Engineer: The binder covers a patch of helices, strands and loops on aminodeoxychorismate/anthranilate synthase component II from a Bacteroidota bacterium.

The target's sequence is: MLLLIDNYDSFTYNLSDYFYQLEQEQLIIRNDEKDAEELSAFNFSGIVLSPGPGTPQNSGNLMKIIEYWHEKVPILGICLGHQALGCYFGAKLIKTHFPMHGKISETELKKHPMWNDIPNKINVCRYHSLAIDISKCNNITQTAVCSNDNINMAFAHKYLPIWGIQFHPEAILTEYGLQILKNWLNAFILHKK

The starting nanobody, numbered sequentially along its chain, is: QVQLVESGGGSVQAGGSLRLSCAASGSLDDFLELAWFRQAPGKGREGVAVIGEEIIYADAVKGRFTISQDNAKNTLYLQMNSLKPEDTAMYYCAAQRRIKYPRSRNDKEPSIYWGQGTQVTVSS

Structure prediction before any mutation:
Amino acid sequence: MLLLIDNYDSFTYNLSDYFYQLEQEQLIIRNDEKDAEELSAFNFSGIVLSPGPGTPQNSGNLMKIIEYWHEKVPILGICLGHQALGCYFGAKLIKTHFPMHGKISETELKKHPMWNDIPNKINVCRYHSLAIDISKCNNITQTAVCSNDNINMAFAHKYLPIWGIQFHPEAILTEYGLQILKNWLNAFILHKK
Amino acid sequence: QVQLVESGGGSVQAGGSLRLSCAASGSLDDFLELAWFRQAPGKGREGVAVIGEEIIYADAVKGRFTISQDNAKNTLYLQMNSLKPEDTAMYYCAAQRRIKYPRSRNDKEPSIYWGQGTQVTVSS
Repeated sequence: MLLLIDNYDSFTYNLSDYFYQLEQEQLIIRNDEKDAEELSAFNFSGIVLSPGPGTPQNSGNLMKIIEYWHEKVPILGICLGHQALGCYFGAKLIKTHFPMHGKISETELKKHPMWNDIPNKINVCRYHSLAIDISKCNNITQTAVCSNDNINMAFAHKYLPIWGIQFHPEAILTEYGLQILKNWLNAFILHKK
Repeated sequence: QVQLVESGGGSVQAGGSLRLSCAASGSLDDFLELAWFRQAPGKGREGVAVIGEEIIYADAVKGRFTISQDNAKNTLYLQMNSLKPEDTAMYYCAAQRRIKYPRSRNDKEPSIYWGQGTQVTVSS
């Protein structure tokens, strides 16, 4: 069973529906509903951190949940969740040069398992005015970048089963969104018999 | 069950204009995003424009195409100006359901509804 942390995002249940299509059971909890210790009573196979408004630090229990769980289960962070994971591992939260509310961007994908069965360039939907600078982070590596503004669009932790994606895989105009989620499940969640 | 029916396609010379319409059988408020896609012969389907919380255009059509909606008529539009031969494609209307609660096992409706498409042909 996955835990989906809802950061009060309008896309949360559409994101959940993609995981439903991938046959994943989920518990959906808002970022201020339960603290990290209350959640420890459950046996999660992984955690998904939704998009949301504002900053990682002002998102209820989000940063405390990452602190408690980051060495216990796989984590996938999307948009705000990507920023929260990045900041937890030492990234700097920055403003984009132009607000990226409502933009399709061509994203260059580096060779990495998160992009299995995906072309090395895809178009993605961006709904963010904040991003992260991971240039000084020793433990996370850039796996995607926007060609036009050089904004980090994805990262992977070097040692932990933790990925972050700045764009919205659940948005209707994001190419390969379902395949990206499938790649995370195949990498860390699904155990074949 | 939602049906989407496109209209307004046709043949036009380069520099011309067309207006595509997509009539929905239900309220447009039931959708999170409404979009136009296109598919040229021998190519994959590509996103053209979306309207939801924000309006987004593909770079290739920015400044030439305008997506809009009329909620009273449950109709999505694509105004296509300054058309180029490269715009020749089958154009599809798409509507992504607004999912507010985890779906029940009895809900077998698709997450995204698609129209049948309308052909746009732009000659030199």

Analyst: Nothing here is measured; the structures and all changes in binding come from a model. The target's Phe11, Tyr127 and Ile172 offer nonpolar surface, while its Asn14, Asp17 and Gln21 offer polar partners.

Engineer: What does Y101F do in CDR3?

Analyst: Computed binding holds steady. Either ring only grazes the target's Tyr13, so the hydroxyl seems dispensable.

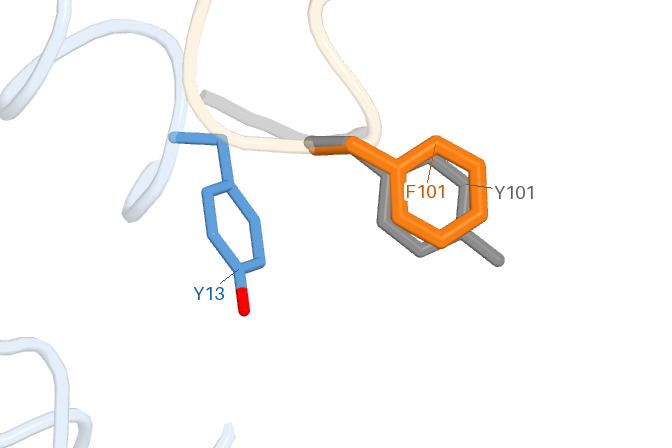
Y101F beside Tyr13, with the old side chain gray, the new one orange and target residues blue. The close-ups each come from a single predicted structure, whose polar contacts are dashed; only those that persist from model to model count as bonds in the text.

Engineer: And E53Q+Y57K in CDR2?

Analyst: The mutant is about as likely to bind, by the model. Gln53 keeps the glutamate's hydrogen bond to the target's Ser10, which apparently needs no charge. Position 57 only skims the target's Ile104 either way.

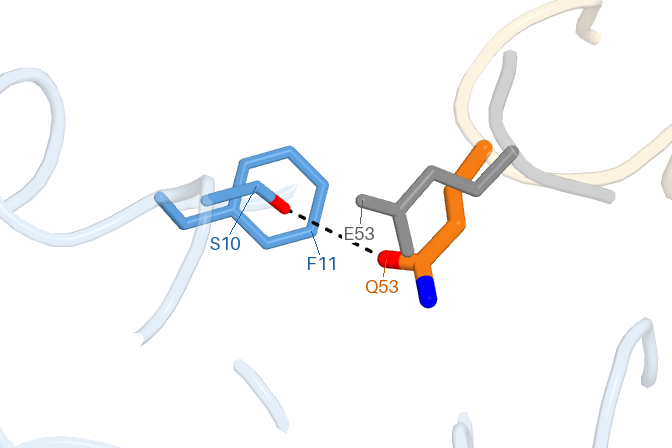
E53Q near the target's Ser10 and Phe11.

Engineer: What about E33V+A94V, in CDR1 and CDR3?

Analyst: Computed binding goes down sharply. Glu33 lies against the target's Phe11 and Ile172 and hydrogen-bonds to Tyr127 and the Ile172 backbone. Valine keeps only the nonpolar Ile172 contact. Val94 also meets Ile172, but the binder's Ala35 and Val50 lose it. The missing hydrogen bonds may matter, though either replacement could be responsible.

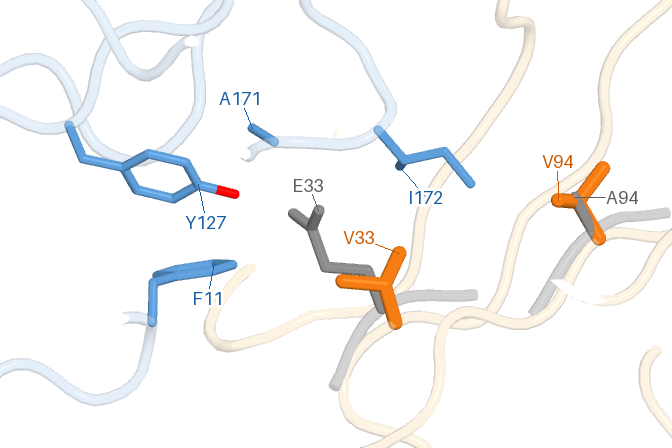
E33V+A94V with the target's Phe11, Tyr127, Ala171 and Ile172.

Engineer: How does K100M+Y101R fare in CDR3?

Analyst: Computed binding is essentially unchanged. Both positions stay at the fringe of the target's Tyr13, which may be why moving the charge matters little.

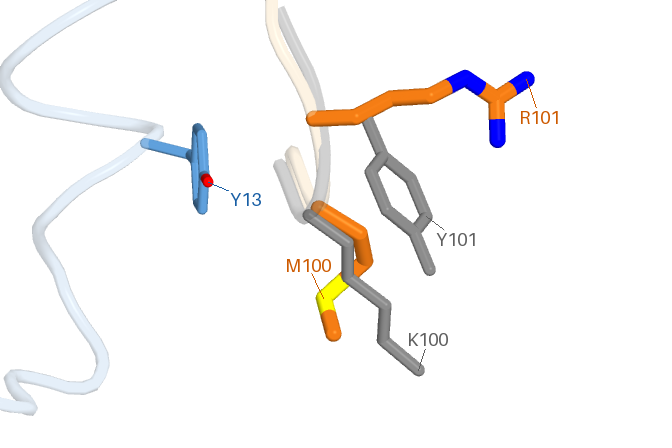
K100M+Y101R beside the target's Tyr13.

Engineer: And L32I in CDR1?

Analyst: Computed binding goes up, making this the current lead. Both isomers rest against the target's Phe11 and Asn14. Isoleucine branches nearer the backbone and may fit better, but the contacts show no difference.

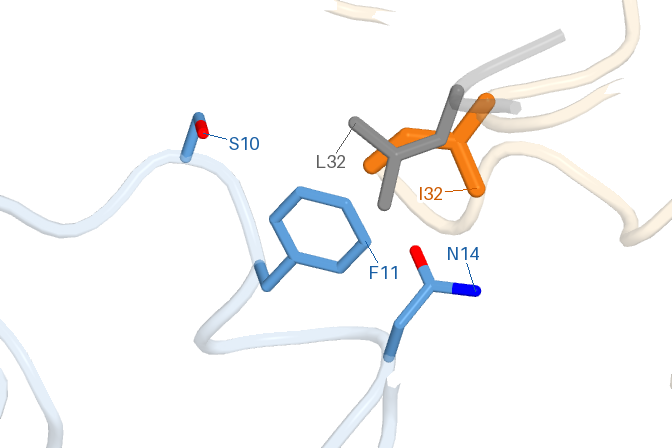
L32I near the target's Ser10, Phe11 and Asn14.

Engineer: What does E53L+A58I do in CDR2?

Analyst: The mutant is more likely to bind, by the model, and both replacements carry forward. Leu53 trades the hydrogen bond to the target's Ser10 for contact with the Phe11 and Tyr127 rings. Ile58 settles against the target's Ile104, which alanine hardly reaches. Covering nonpolar surface plausibly helps, though the two contributions cannot be separated.

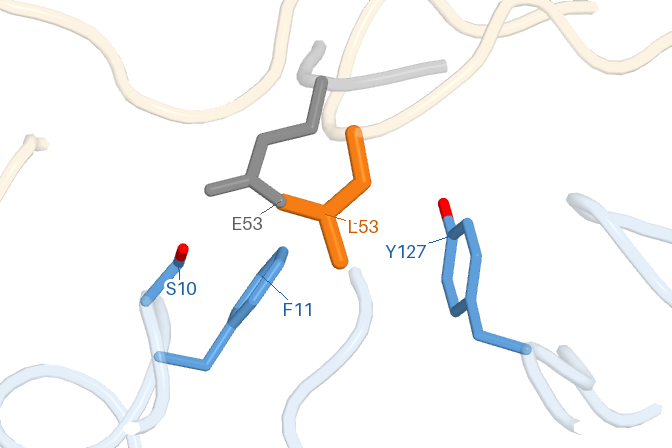
E53L with the target's Ser10, Phe11 and Tyr127.

Engineer: And L53N+I58Y at those same positions?

Analyst: Computed binding falls far below the current lead's. Asn53 regains the bond to the target's Ser10 but leaves both rings, while Tyr58 still meets Ile104. The lost nonpolar contact is a likely cost, and tyrosine's bulk could be another.

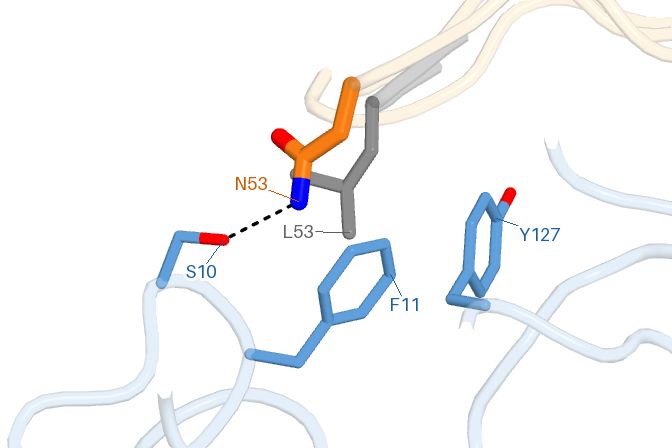
L53N with the target's Ser10, Phe11 and Tyr127.

Engineer: What comes of I56K+S111Y, in CDR2 and CDR3?

Analyst: By the model, it is much less likely to bind. Lys56 keeps isoleucine's contacts with the target's Gly102, Lys103, Ile104 and Tyr127, adding backbone hydrogen bonds to the target's Met100 and Arg126. Tyr111 swaps serine's bonds to the target's Asp17 and Gln21 for bonds to Asn14 and broader contact with that helix. The added contacts don't explain the drop; a partly buried charge or a crowded ring might.

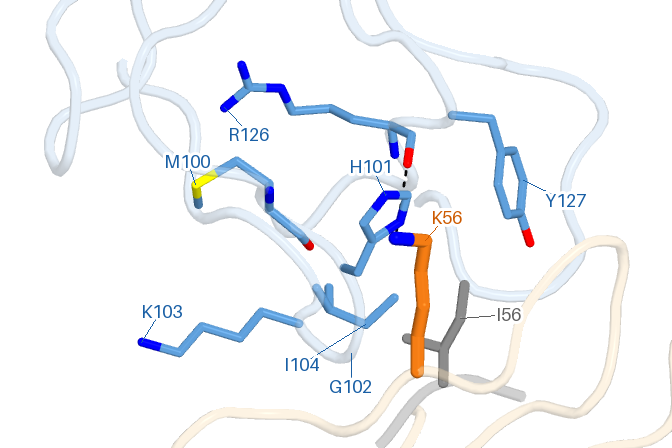
I56K amid the target's Met100 to Ile104, Arg126 and Tyr127.

Engineer: How about E54H+Q96W, also in CDR2 and CDR3?

Analyst: Computed binding goes down steeply. His54 loses glutamate's contact with the target's Gly102. Trp96 spreads from the target's Asn14 to Ile172 and bonds to Asp17, but gives up glutamine's hydrogen bonds to Tyr18 and the Glu170 backbone. The binder's Ile99 also leaves Asn14. The large ring may suit this polar spot poorly, though it is not tested alone.

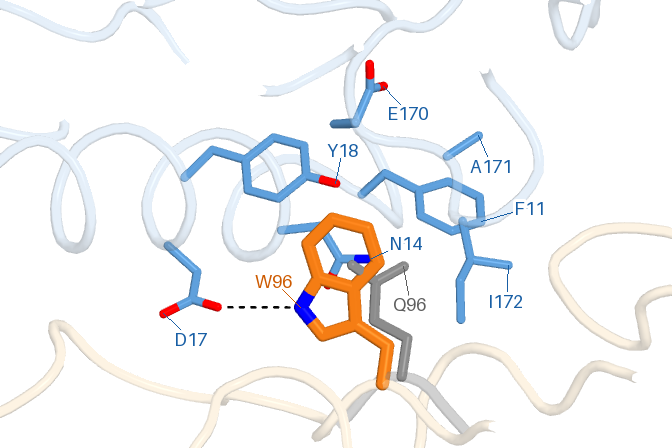
Q96W among the target's Asn14, Asp17, Tyr18, Glu170 and Ile172.

Engineer: And E33D+L53H, in CDR1 and CDR2?

Analyst: This mutant is far less likely to bind, by the model. Asp33, one carbon shorter, loses the target's Phe11, Ala171 and the Ile172 backbone bond. His53 leaves Tyr127 and scarcely reaches Phe11. Either loss could explain it.

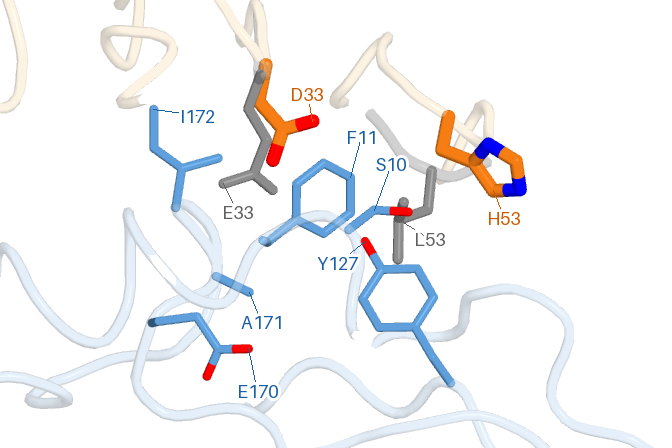
E33D+L53H near the target's Phe11, Tyr127, Ala171 and Ile172.

Engineer: What does R105K do in CDR3?

Analyst: Computed binding stays level. The charge is conserved, and both side chains merely brush the target's Tyr20.

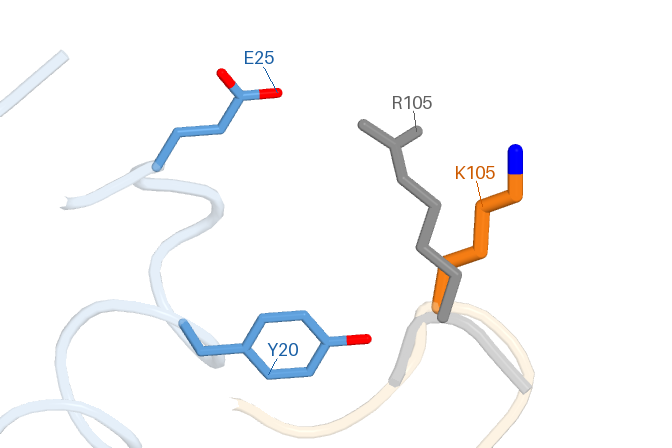
R105K near the target's Tyr20 and Glu25.

Engineer: And R103V, in the same loop?

Analyst: Computed binding goes down. Arg103 forms a salt bridge with the target's Asp17 and lies along Tyr20. Valine only touches Asp17, and the binder's Ile99 loses its backbone bond to the target's Asn14. Charge and reach both appear useful here.

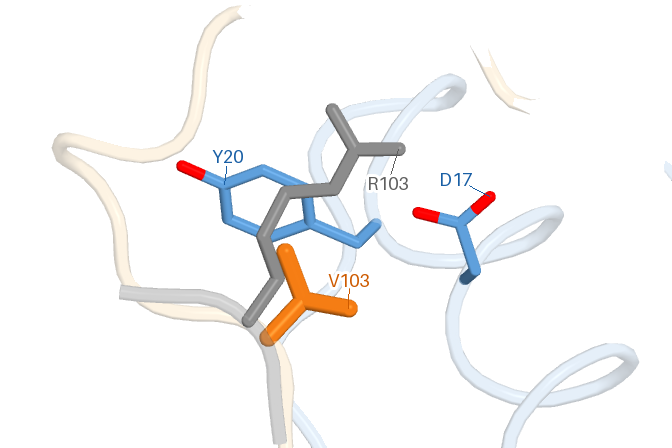
R103V with the target's Asp17 and Tyr20.

Engineer: What about Q96R+P102L in CDR3?

Analyst: By the model, it is more likely to bind, and it becomes the current lead. Arg96 keeps the hydrogen bonds to the target's Tyr18 and Glu170 backbone while lying against Asn14 and Tyr18. Where proline meets the target's Tyr13, Leu102 reaches Gln26 and Ile28 on a strand. The binder's Glu33 gains a bond to Asn14, while its Ile32, Arg97 and Ile99 lose their hold on that residue. The new packing may outweigh those losses.

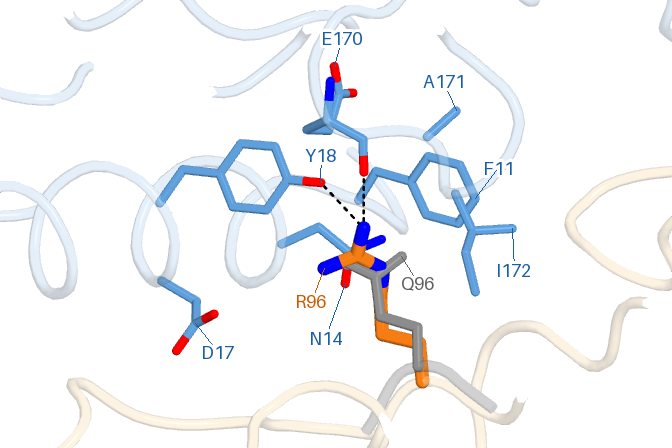
Q96R among the target's Asn14, Asp17, Tyr18 and Glu170.

Engineer: How does I32Y fare in CDR1?

Analyst: Computed binding drops. Tyr32 meets the target's Asn14 instead of Phe11, and the binder's Glu33 loses its Asn14 bond. A compact aliphatic side chain seems to fit better.

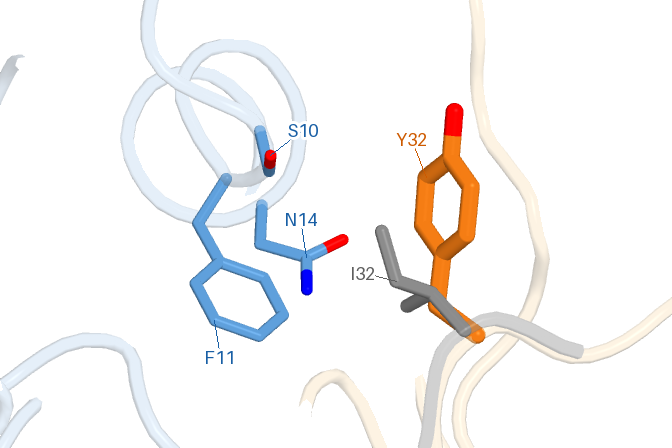
I32Y near the target's Ser10, Phe11 and Asn14.

Engineer: And V50I+L53F in CDR2?

Analyst: Computed binding goes down a long way. Ile50 still meets the target's Ile172 and Leu173, and Phe53 still meets Phe11 and Tyr127. However, the binder's Ala35 loses Ile172 and its Glu33 loses the Asn14 bond. Extra bulk at either position may displace neighbors.

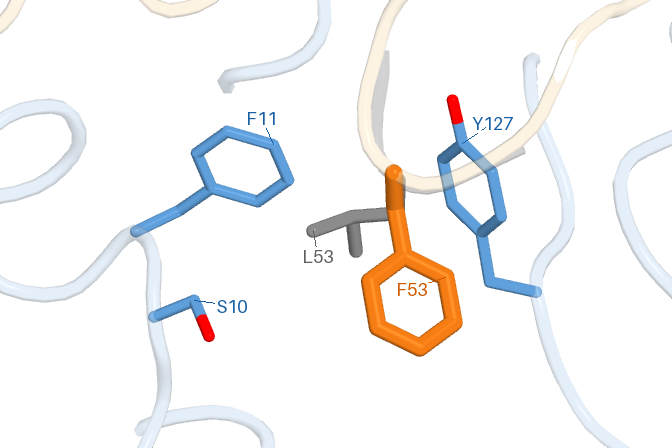
L53F with the target's Ser10, Phe11 and Tyr127.

Engineer: What does L102P do in CDR3?

Analyst: The mutant is less likely to bind, by the model. Proline returns to the target's Tyr13, abandoning Gln26 and Ile28, and the binder's Glu33 loses its Asn14 bond. Since Arg96 stays, this shows that Leu102 itself contributes, perhaps by reaching the strand.

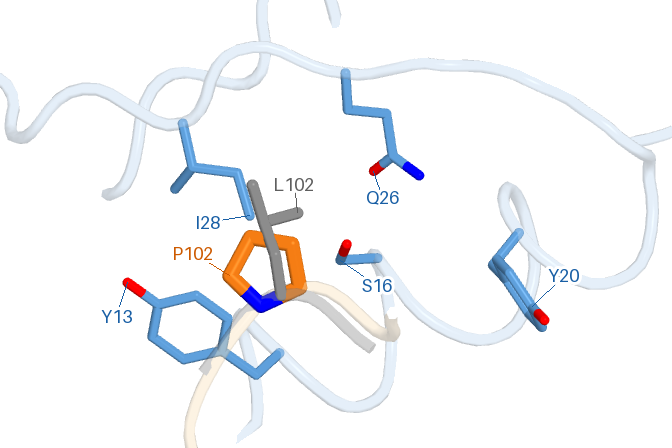
L102P with the target's Tyr13, Gln26 and Ile28.

Engineer: Which design comes out best?

Analyst: The one carrying L32I+E53L+A58I+Q96R+P102L. Its computed binding is far above the start's, and its predicted interface is confident.

Its sequence is: QVQLVESGGGSVQAGGSLRLSCAASGSLDDFIELAWFRQAPGKGREGVAVIGLEIIYIDAVKGRFTISQDNAKNTLYLQMNSLKPEDTAMYYCAARRRIKYLRSRNDKEPSIYWGQGTQVTVSS

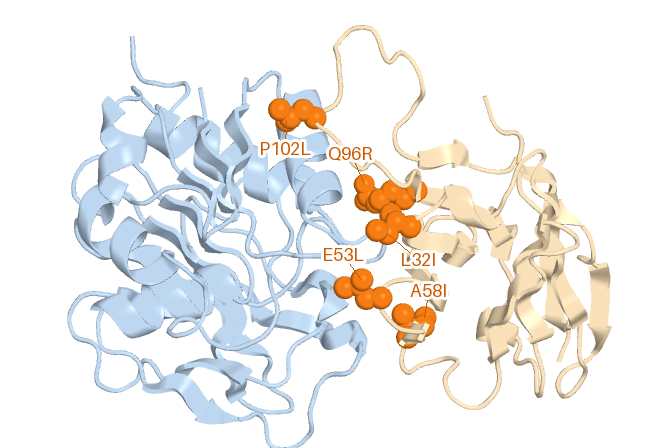
The final complex, with the target pale blue, the binder pale orange and side chains that differ from the start as orange spheres.

Engineer: So what does this target want from a binder?

Analyst: The predictions favor medium-sized aliphatic side chains: Ile32 and Leu53 at the target's Phe11, Ile56 and Ile58 at its Ile104, and Leu102 at its Ile28. The binder's Ala35, Phe37, Val50 and Ile112 surround the target's Ile172.

They also favor polar groups with the right reach: Glu33 to the target's Asn14 and Ile172 backbone, Arg96 to its Tyr18 and Glu170 backbone, and Arg103 and Ser111 to its Asp17. Binder positions 57, 100, 101 and 105 tolerate the replacements tried.

They disfavor shortening 33, removing the arginine at 103, restoring proline at 102, lysine at 56, and rings at 32, 53, 96 or 111. Only the single replacements at 32, 102 and 103 make those warnings specific; the others rest on paired changes.